Mutating an antibody against an adenylate-forming enzyme

The target, a class I adenylate-forming enzyme family protein from Actinomycetes: TKDADGYYTIVDRKKDLIIRGGYNVYPREVEEILYQHPAVAEAAVIGIQHAELGEEVGAAVALKPGAEVDPEELKNFVRDRLAAYKYPRSVWLVDALPKGPTGKILRRKVERSE

The starting antibody Fv, numbered sequentially along each chain: VH: DVQLQESGPSLVKPSQTLSLTCSVTGDSIKIGIWSWIRKFPGNRLEYMGYVDDDGNTFYNPSLKSRISITRDTSKNQYYLDLNSVTTEDTATYYCANQNGLYWGQGTLVTVSA VL: DIVLTQSPATLSVTPGNSVSLSCRASQSVIDKLHWYQQKSHESPRLLIKYASERISGIPSRFRGRGRGTRFRLSINSVETEDFGMYFCQQIHNKSGTFGGGTKLEIK

The two are predicted to dock like this:
Amino acid sequence: TKDADGYYTIVDRKKDLIIRGGYNVYPREVEEILYQHPAVAEAAVIGIQHAELGEEVGAAVALKPGAEVDPEELKNFVRDRLAAYKYPRSVWLVDALPKGPTGKILRRKVERSE
Amino acid sequence: DVQLQESGPSLVKPSQTLSLTCSVTGDSIKIGIWSWIRKFPGNRLEYMGYVDDDGNTFYNPSLKSRISITRDTSKNQYYLDLNSVTTEDTATYYCANQNGLYWGQGTLVTVSA
Amino acid sequence: DIVLTQSPATLSVTPGNSVSLSCRASQSVIDKLHWYQQKSHESPRLLIKYASERISGIPSRFRGRGRGTRFRLSINSVETEDFGMYFCQQIHNKSGTFGGGTKLEIK
């Protein structure tokens, strides 16, 4: 990854934008809203391949220890706080998100579990 | 090609409900966000609200108690109901997708006794 | 809610000259601002999305700029078909607010 640090940076920057049916959705903007939910420990927002839209907005969420939350509640939480094109249509819970050596979440390694 | 077409009455009496239909061809309304916008005399545009992919709605607060937006995905149509109209609701009504690429041609609705 | 103020209300211009239209938001919309043109008896036509992204088929004389609360639409060398109303719209929040419009008319 050291020789590929520049490549990872370039690839990560290319994944800073989800285009949902012509709408620009920034994963960080959606992630920041998810972090406002008291049950959320970590979140990664990604584009999911979609036949008609090109991409759909999805979110993988790890909860704080002992927290229990329906993924639908997390979806609605974002829906209530952002414009309609931005909220994830798919939210799934994970035990932990993939991380690099610095502890930063590696969005490109997040996979849809459902 | 995506096309939107408004239909409904051109004249509505005060206190009645204005009901319009938007018929969509070339795209499925199950996907995306579908809006109603109106233009008043004097060229002011007002965003009225939308229905989204999950069937959730948003209504302009100035209209919240009077407005309803619904859809019928089997007919690929969505609808506007505006209750208790007054002459101040006279406007050209447009349906449009929310990203602004596709608009209907508009239908003038006059509210008059 | 977010208020968009467009200025001037009317802009008179001789074809061939360049103009700049202003849209100011009461709070930041980041880059979530669209520009529309509406000619008499027509539906609005999207020109610019996300402040600066020209829609396919829109002439290059139309250029959008801005971020945050201040946005401008420039039209270089105005042509006779450009006269009409211009509206900005924010899509930062659910309200989808429109500005009051600028009328571009022949001088």

Every structure and binding effect described here was predicted by computation, not measured.

Trial 1 put phenylalanine in place of VH Asp53, in CDR-H2, and came out behind in the prediction. The aspartate had formed salt bridges with the target's Arg20 and Arg89, which an uncharged ring cannot do. The variant could not be placed reliably on the target, and the starting design remained the parent sequence.

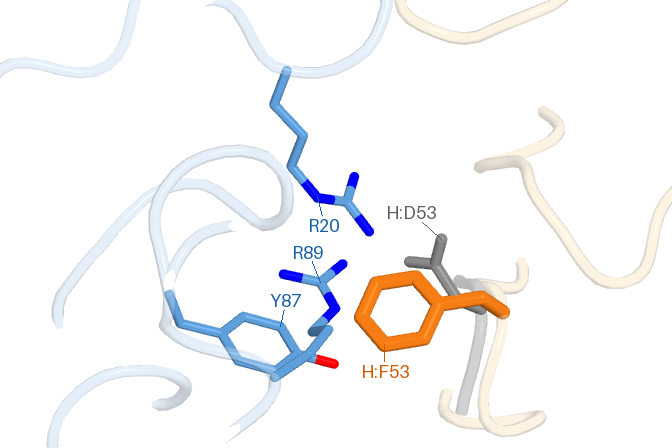
Phenylalanine (orange) in place of VH Asp53 (gray), overlaid on the parent's pose, with the target's Arg20, Tyr87 and Arg89 in blue. In every panel, a dashed line is a polar contact in that particular model; the discussion ignores those that don't recur across predictions.

Trial 2 combined lysine in place of VL Ile91 with threonine in place of VL Asn93, both in CDR-L3. The model judged the pair harmful and found no dependable pose. VL Ile91 had rested against the target's Tyr85 and hydrogen-bonded to it through its own backbone, while VL Asn93 only grazed the target's Ala83. A charge in that hydrophobic contact may have been costly, though neither mutation was tested alone.

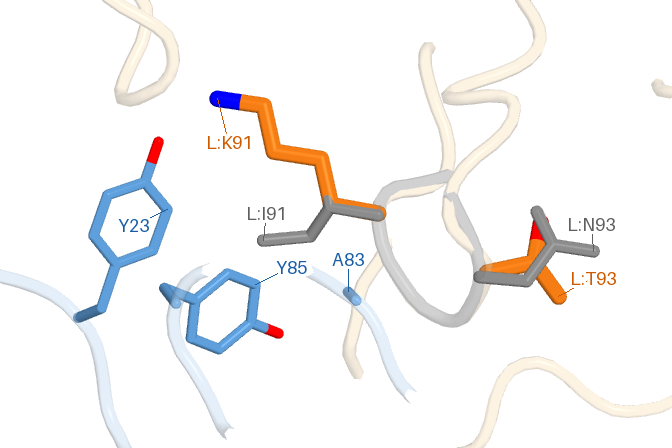
Lysine in place of VL Ile91 and threonine in place of VL Asn93, with the target's Tyr23, Ala83 and Tyr85.

With glutamate in place of VH Asp53, trial 3 was less likely to bind, by the model, and its pose was uncertain. Glutamate keeps the charge but is a carbon longer, so the salt bridges to the target's arginines probably depended on reach as well.

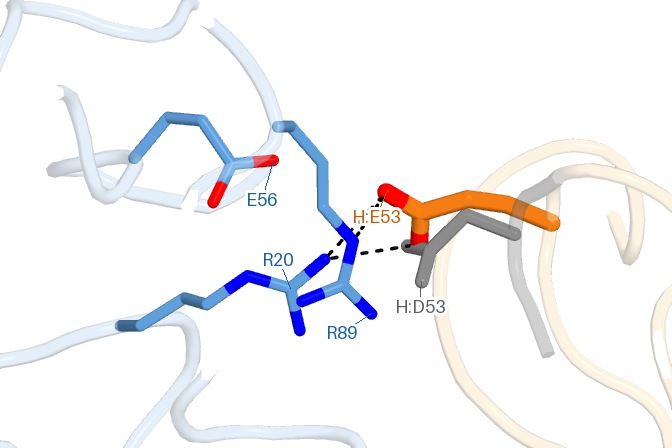
Glutamate in place of VH Asp53, with the target's Arg20, Glu56 and Arg89.

Trial 4 used leucine in place of both VH Asp52 and VH Gln98, and the modelled interaction got weaker. VH Asp52 had hydrogen-bonded to the target's Tyr87, a bond that leucine's side chain cannot make. VH Gln98, in CDR-H3, had only brushed the target's Tyr23, Ala84 and Tyr85. No trustworthy pose showed which change mattered.

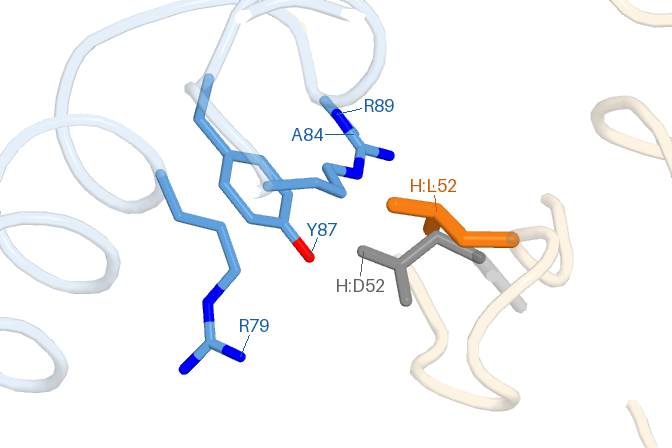
Leucine in place of VH Asp52, with the target's Arg79, Ala84, Tyr87 and Arg89.

Serine in place of VH Asp53, in trial 5, was predicted to be harmful and left the pose unresolved. Small and polar was evidently not enough, perhaps because a hydroxyl offers no charge to the target's Arg20 and Arg89.

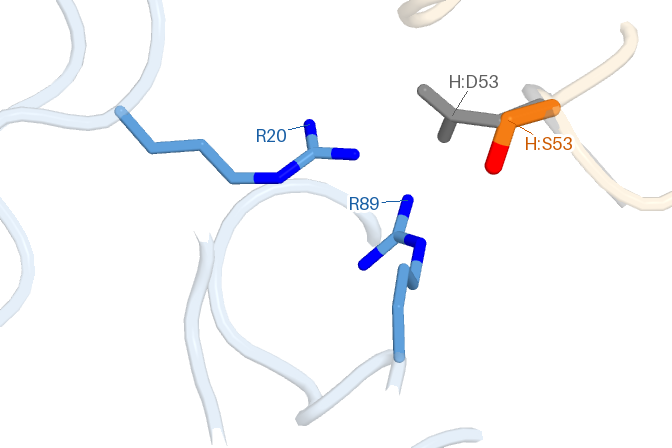
Serine in place of VH Asp53, overlaid on the parent's pose, with the target's Arg20 and Arg89.

Trial 6, phenylalanine in place of VH Asn99 in CDR-H3, fell behind in the prediction, with no convincing placement. The asparagine had lain against the target's Tyr23, with a hydrogen bond from its own backbone. A bulky, nonpolar ring may have fitted poorly there.

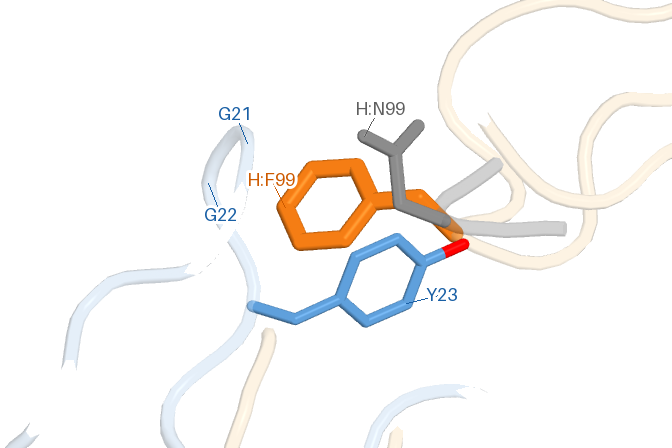
Phenylalanine in place of VH Asn99, with the target's Gly21, Gly22 and Tyr23.

Trial 7 paired glutamine in place of VH Asn56 with asparagine in place of VL Glu53, in CDR-L2, and the modelled interaction weakened. The old residues had, respectively, leaned on the target's Arg79 and hydrogen-bonded to its Asn24. The new lengths could have upset either contact, but the pose was too uncertain to tell.

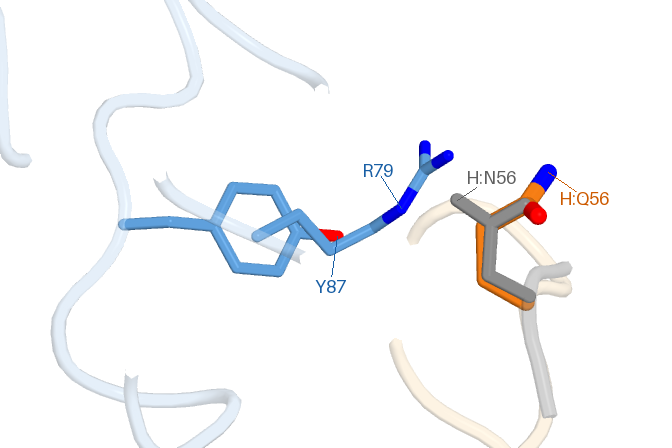
Glutamine in place of VH Asn56, with the target's Arg79 and Tyr87.

In trial 8, tryptophan in place of VH Asp54 made binding less likely, by the model. It removed the charge behind a salt bridge with the target's Lys75 and added considerable bulk. Either could explain the result, and no reliable pose emerged.

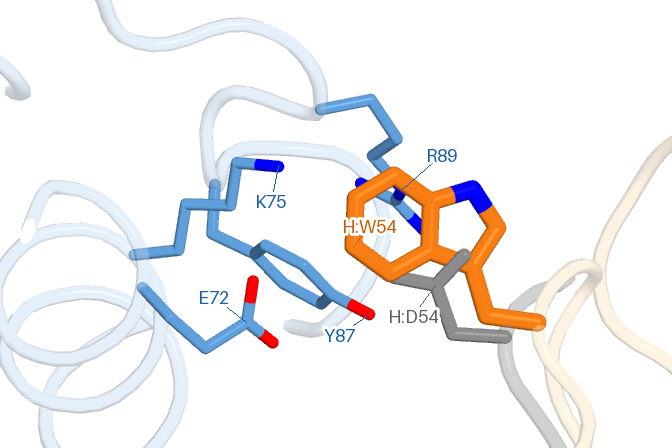
Tryptophan in place of VH Asp54, with the target's Glu72, Lys75, Tyr87 and Arg89.

Trial 9, glutamine in place of VH Asn99, came out ahead in the prediction. The glutamine kept the contacts with the target's Tyr23, settled against its Gly22 and hydrogen-bonded to the backbone of its Gly21. The extra carbon seems to have brought the amide within reach of that loop. Elsewhere, VL His92 gained a hydrogen bond to the target's Lys86, and VL Lys94 met its Leu82. This became the parent sequence.

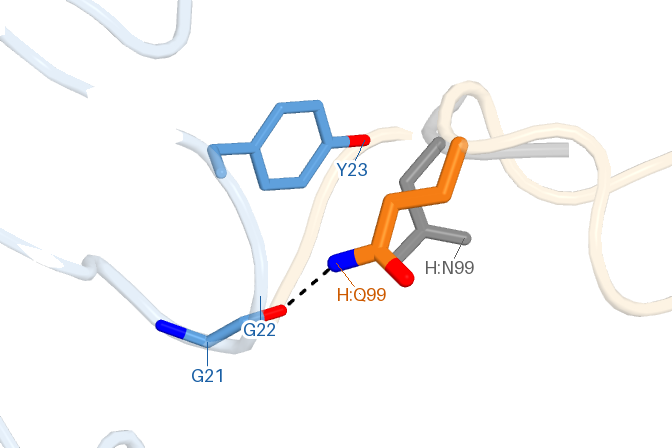
Glutamine in place of VH Asn99, with the target's Gly21, Gly22 and Tyr23.

Trial 10 put tyrosine in place of VL Lys32, in CDR-L1, and the modelled interaction got much stronger. The lysine had lain against the target's Tyr26. The tyrosine spread across the target's Asn24, Tyr26, Tyr85 and Lys86 and hydrogen-bonded to the backbone of Asn24. A broad ring with a polar tip plausibly suited this partly aromatic patch. The gain came despite lost polar contacts from VH Asp52, VH Asp54 and VL Lys49, and the mutation joined the parent sequence.

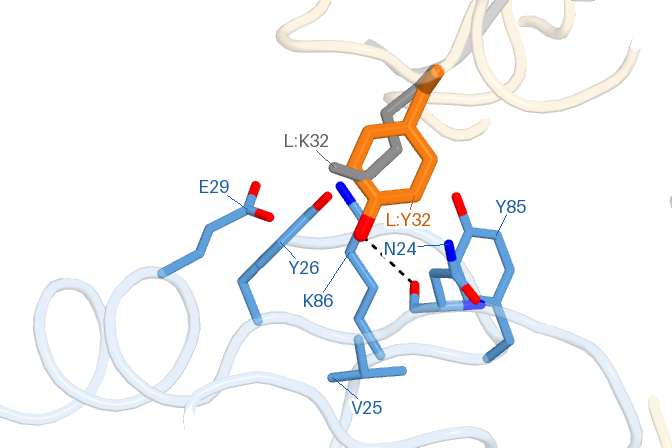
Tyrosine in place of VL Lys32, with the target's Asn24, Val25, Tyr26, Glu29, Tyr85 and Lys86.

Trial 11 brought asparagine in place of VH Asp52 and valine in place of VL Asn93, and landed far behind in the prediction. The new asparagine traded contact with the target's Ala84 for hydrogen bonds to its Tyr87 and Arg89, while the valine stayed marginal. VH Asp54 switched its salt bridge from the target's Arg89 to Arg79. Losing a negative charge beside these arginines may have hurt, but the mutations were not separated.

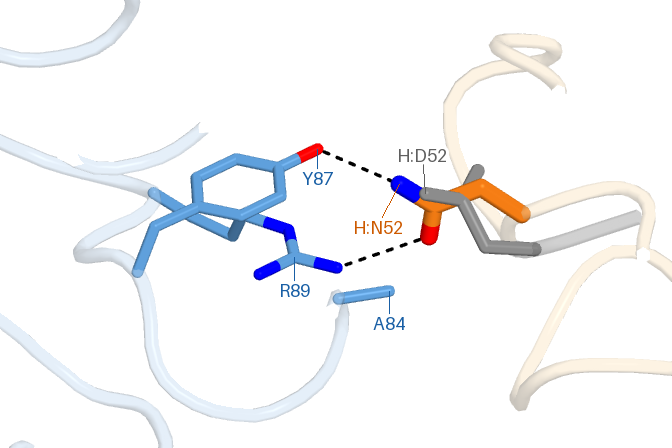
Asparagine in place of VH Asp52, with the target's Ala84, Tyr87 and Arg89.

Leucine in place of VH Asp53, in trial 12, was predicted to be very harmful. It still touched the target's Arg20, but the salt bridges to Arg20 and Arg89 were gone. Nonpolar contact was apparently a poor substitute.

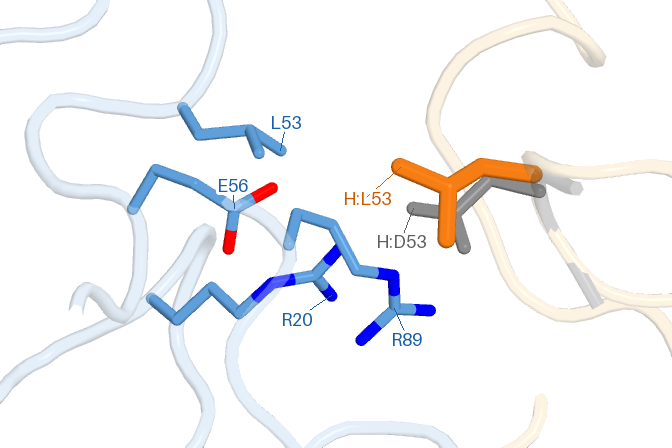
Leucine in place of VH Asp53, with the target's Arg20, Leu53, Glu56 and Arg89.

Trial 13 placed glutamate in place of VL Lys94, in CDR-L3, making binding far less likely by the model. The lysine had hydrogen-bonded to the backbone of the target's Arg79 and rested on its Leu82, whereas glutamate hardly reached the surface. Lysine can donate a hydrogen bond to a backbone carbonyl and a carboxylate cannot, which may explain the loss. VH Gln99 also lost hydrogen bonds to the target's Gly22 and Tyr23.

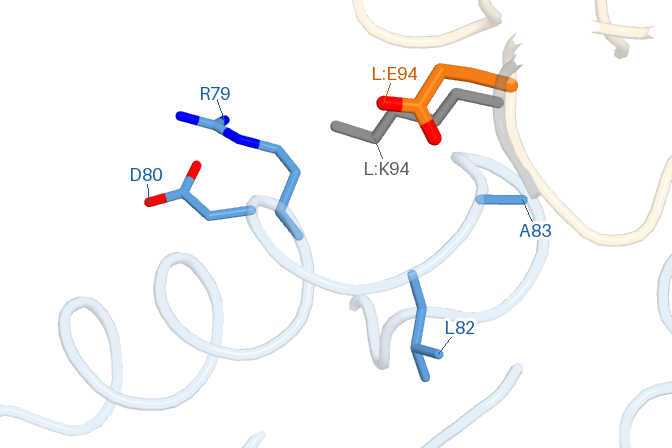
Glutamate in place of VL Lys94, with the target's Arg79, Asp80, Leu82 and Ala83.

With glutamine in place of VH Asp53, in trial 14, the modelled interaction got much weaker. A hydrogen bond to the target's Arg20 replaced the salt bridges. Together with the other substitutions here, this suggested a need for both aspartate's charge and its short length.

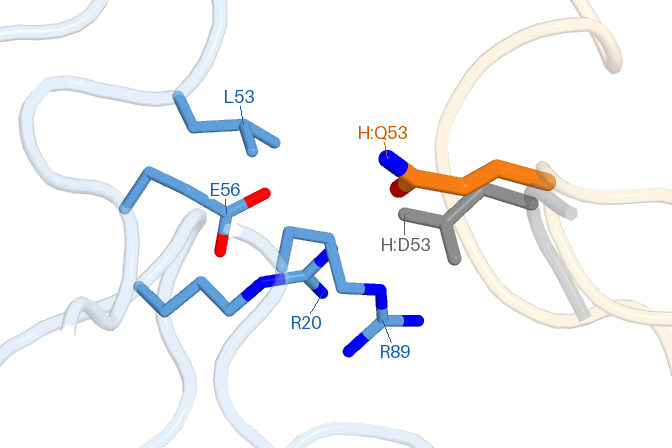
Glutamine in place of VH Asp53, with the target's Arg20, Leu53, Glu56 and Arg89.

Trial 15, leucine in place of VH Gln98 alone, came out about level in the prediction. Leucine kept the contact with the target's Tyr23 and added one with its Tyr85, to no clear benefit, so the parent sequence kept glutamine. This hinted that the mutation at VH Asp52 was the trouble in trial 4, although the parent differed then.

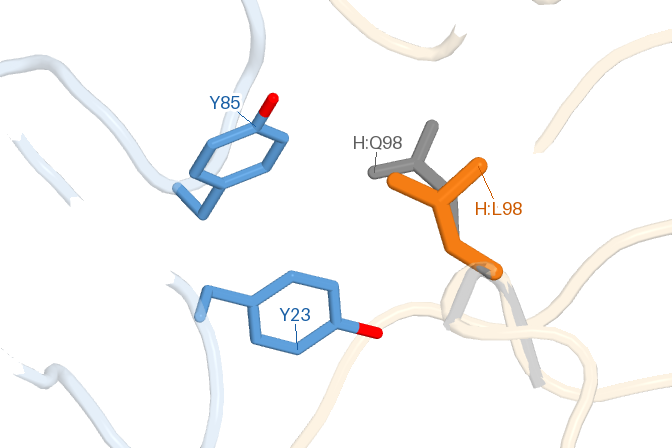
Leucine in place of VH Gln98, with the target's Tyr23 and Tyr85.

Trial 16 combined tyrosine in place of VH Phe58, in CDR-H2, with aspartate in place of VH Gln98, and was predicted to be strongly harmful. Neither ring at VH position 58 made lasting contact with the target. The aspartate nearly lost touch with the target's Tyr23, and VH Ile33 lost that contact too. A short, charged side chain beside the aromatic ring is the likelier cause, though it was not isolated.

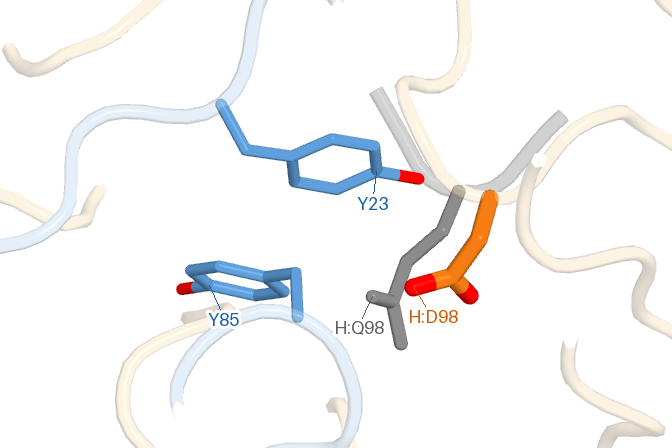
Aspartate in place of VH Gln98, with the target's Tyr23 and Tyr85.

Glutamate in place of VH Gln99 and isoleucine in place of VL Tyr32 left trial 17 far behind in the prediction. Glutamate stayed against the target's Tyr23 but, lacking an amide to donate hydrogen bonds, lost those to the backbone of its Gly21 and Gly22. Isoleucine lost the bond to the target's Asn24 and only skimmed the patch that tyrosine had covered. Either loss could have contributed.

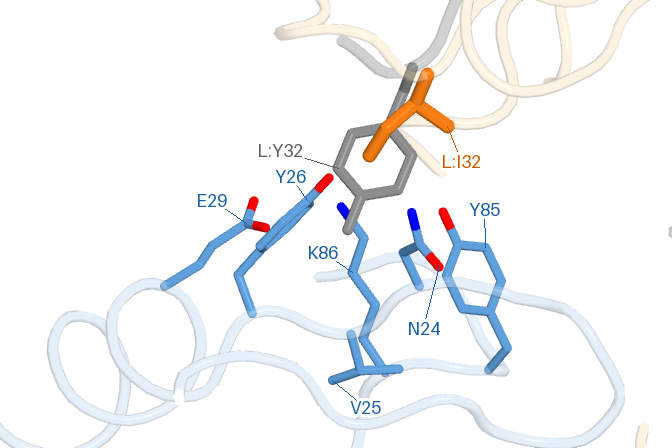
Isoleucine in place of VL Tyr32, with the target's Asn24, Val25, Tyr26, Glu29, Tyr85 and Lys86.

Trial 18 put leucine in place of VH Ile31, in CDR-H1, and tyrosine in place of VH Asn56, and the pair was predicted to be helpful. Leucine touched the target's Glu52 and Leu53, as isoleucine had. Tyrosine lay against the target's Arg79, which asparagine had only grazed in this parent. VH Asp52 and VH Asp54 regained their bonds to the target's Tyr87 and Lys75, respectively, though VH Asp53 now sat near the like charge of its Glu56. Aromatic rings often pair well with arginine, but neither mutation can be credited alone. Both were kept.

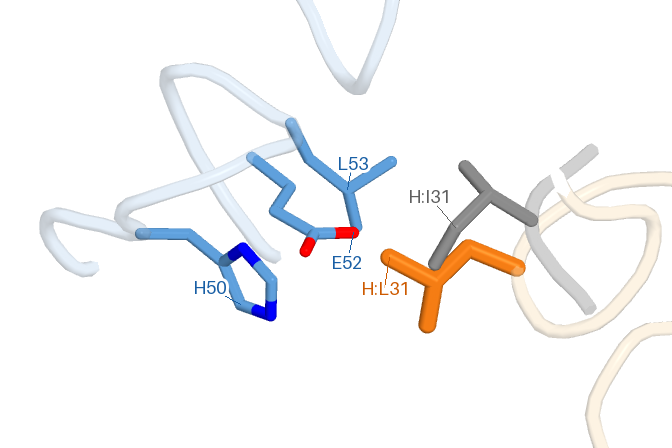
Leucine in place of VH Ile31, with the target's His50, Glu52 and Leu53.

That variant was the best overall, far ahead of the start in the prediction and with a confidently modelled interface. It carried VH Leu31, VH Tyr56, VH Gln99 and VL Tyr32.

The final sequence: VH: DVQLQESGPSLVKPSQTLSLTCSVTGDSIKLGIWSWIRKFPGNRLEYMGYVDDDGYTFYNPSLKSRISITRDTSKNQYYLDLNSVTTEDTATYYCANQQGLYWGQGTLVTVSA VL: DIVLTQSPATLSVTPGNSVSLSCRASQSVIDYLHWYQQKSHESPRLLIKYASERISGIPSRFRGRGRGTRFRLSINSVETEDFGMYFCQQIHNKSGTFGGGTKLEIK

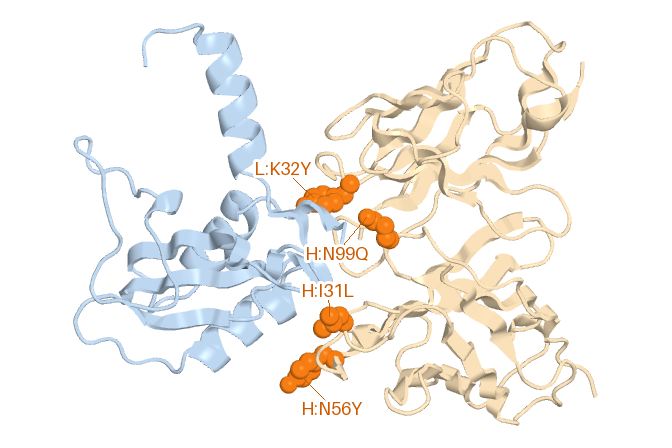
The final complex, with the target in pale blue, the binder in pale orange and side chains that differ from the start as orange spheres.

Against this target, the predictions favor an acidic CDR-H2, above all aspartate at VH 53 facing the target's Arg20 and Arg89, with VH Asp52 and VH Asp54 near its Tyr87 and Lys75. They favor tyrosine at VL 32 to cover the patch around the target's Tyr26 and Tyr85, and hydrogen-bond donors that reach its backbone: glutamine at VH 99 and lysine at VL 94. VH Leu31 and VH Tyr56 are supported only as a pair, and the hydrophobic contact of VL Ile91 looks worth keeping. VH 98 accepts glutamine or leucine.

The predictions argue against replacing VH Asp53, even with glutamate, against large rings at VH 54 or VH 99, and against reversing the charge at VL 94. More tentatively, since these came in pairs, they discourage removing the charge at VH 52 and adding charges at VL 91, VH 98 or VH 99, beside the target's Tyr23 and Tyr85.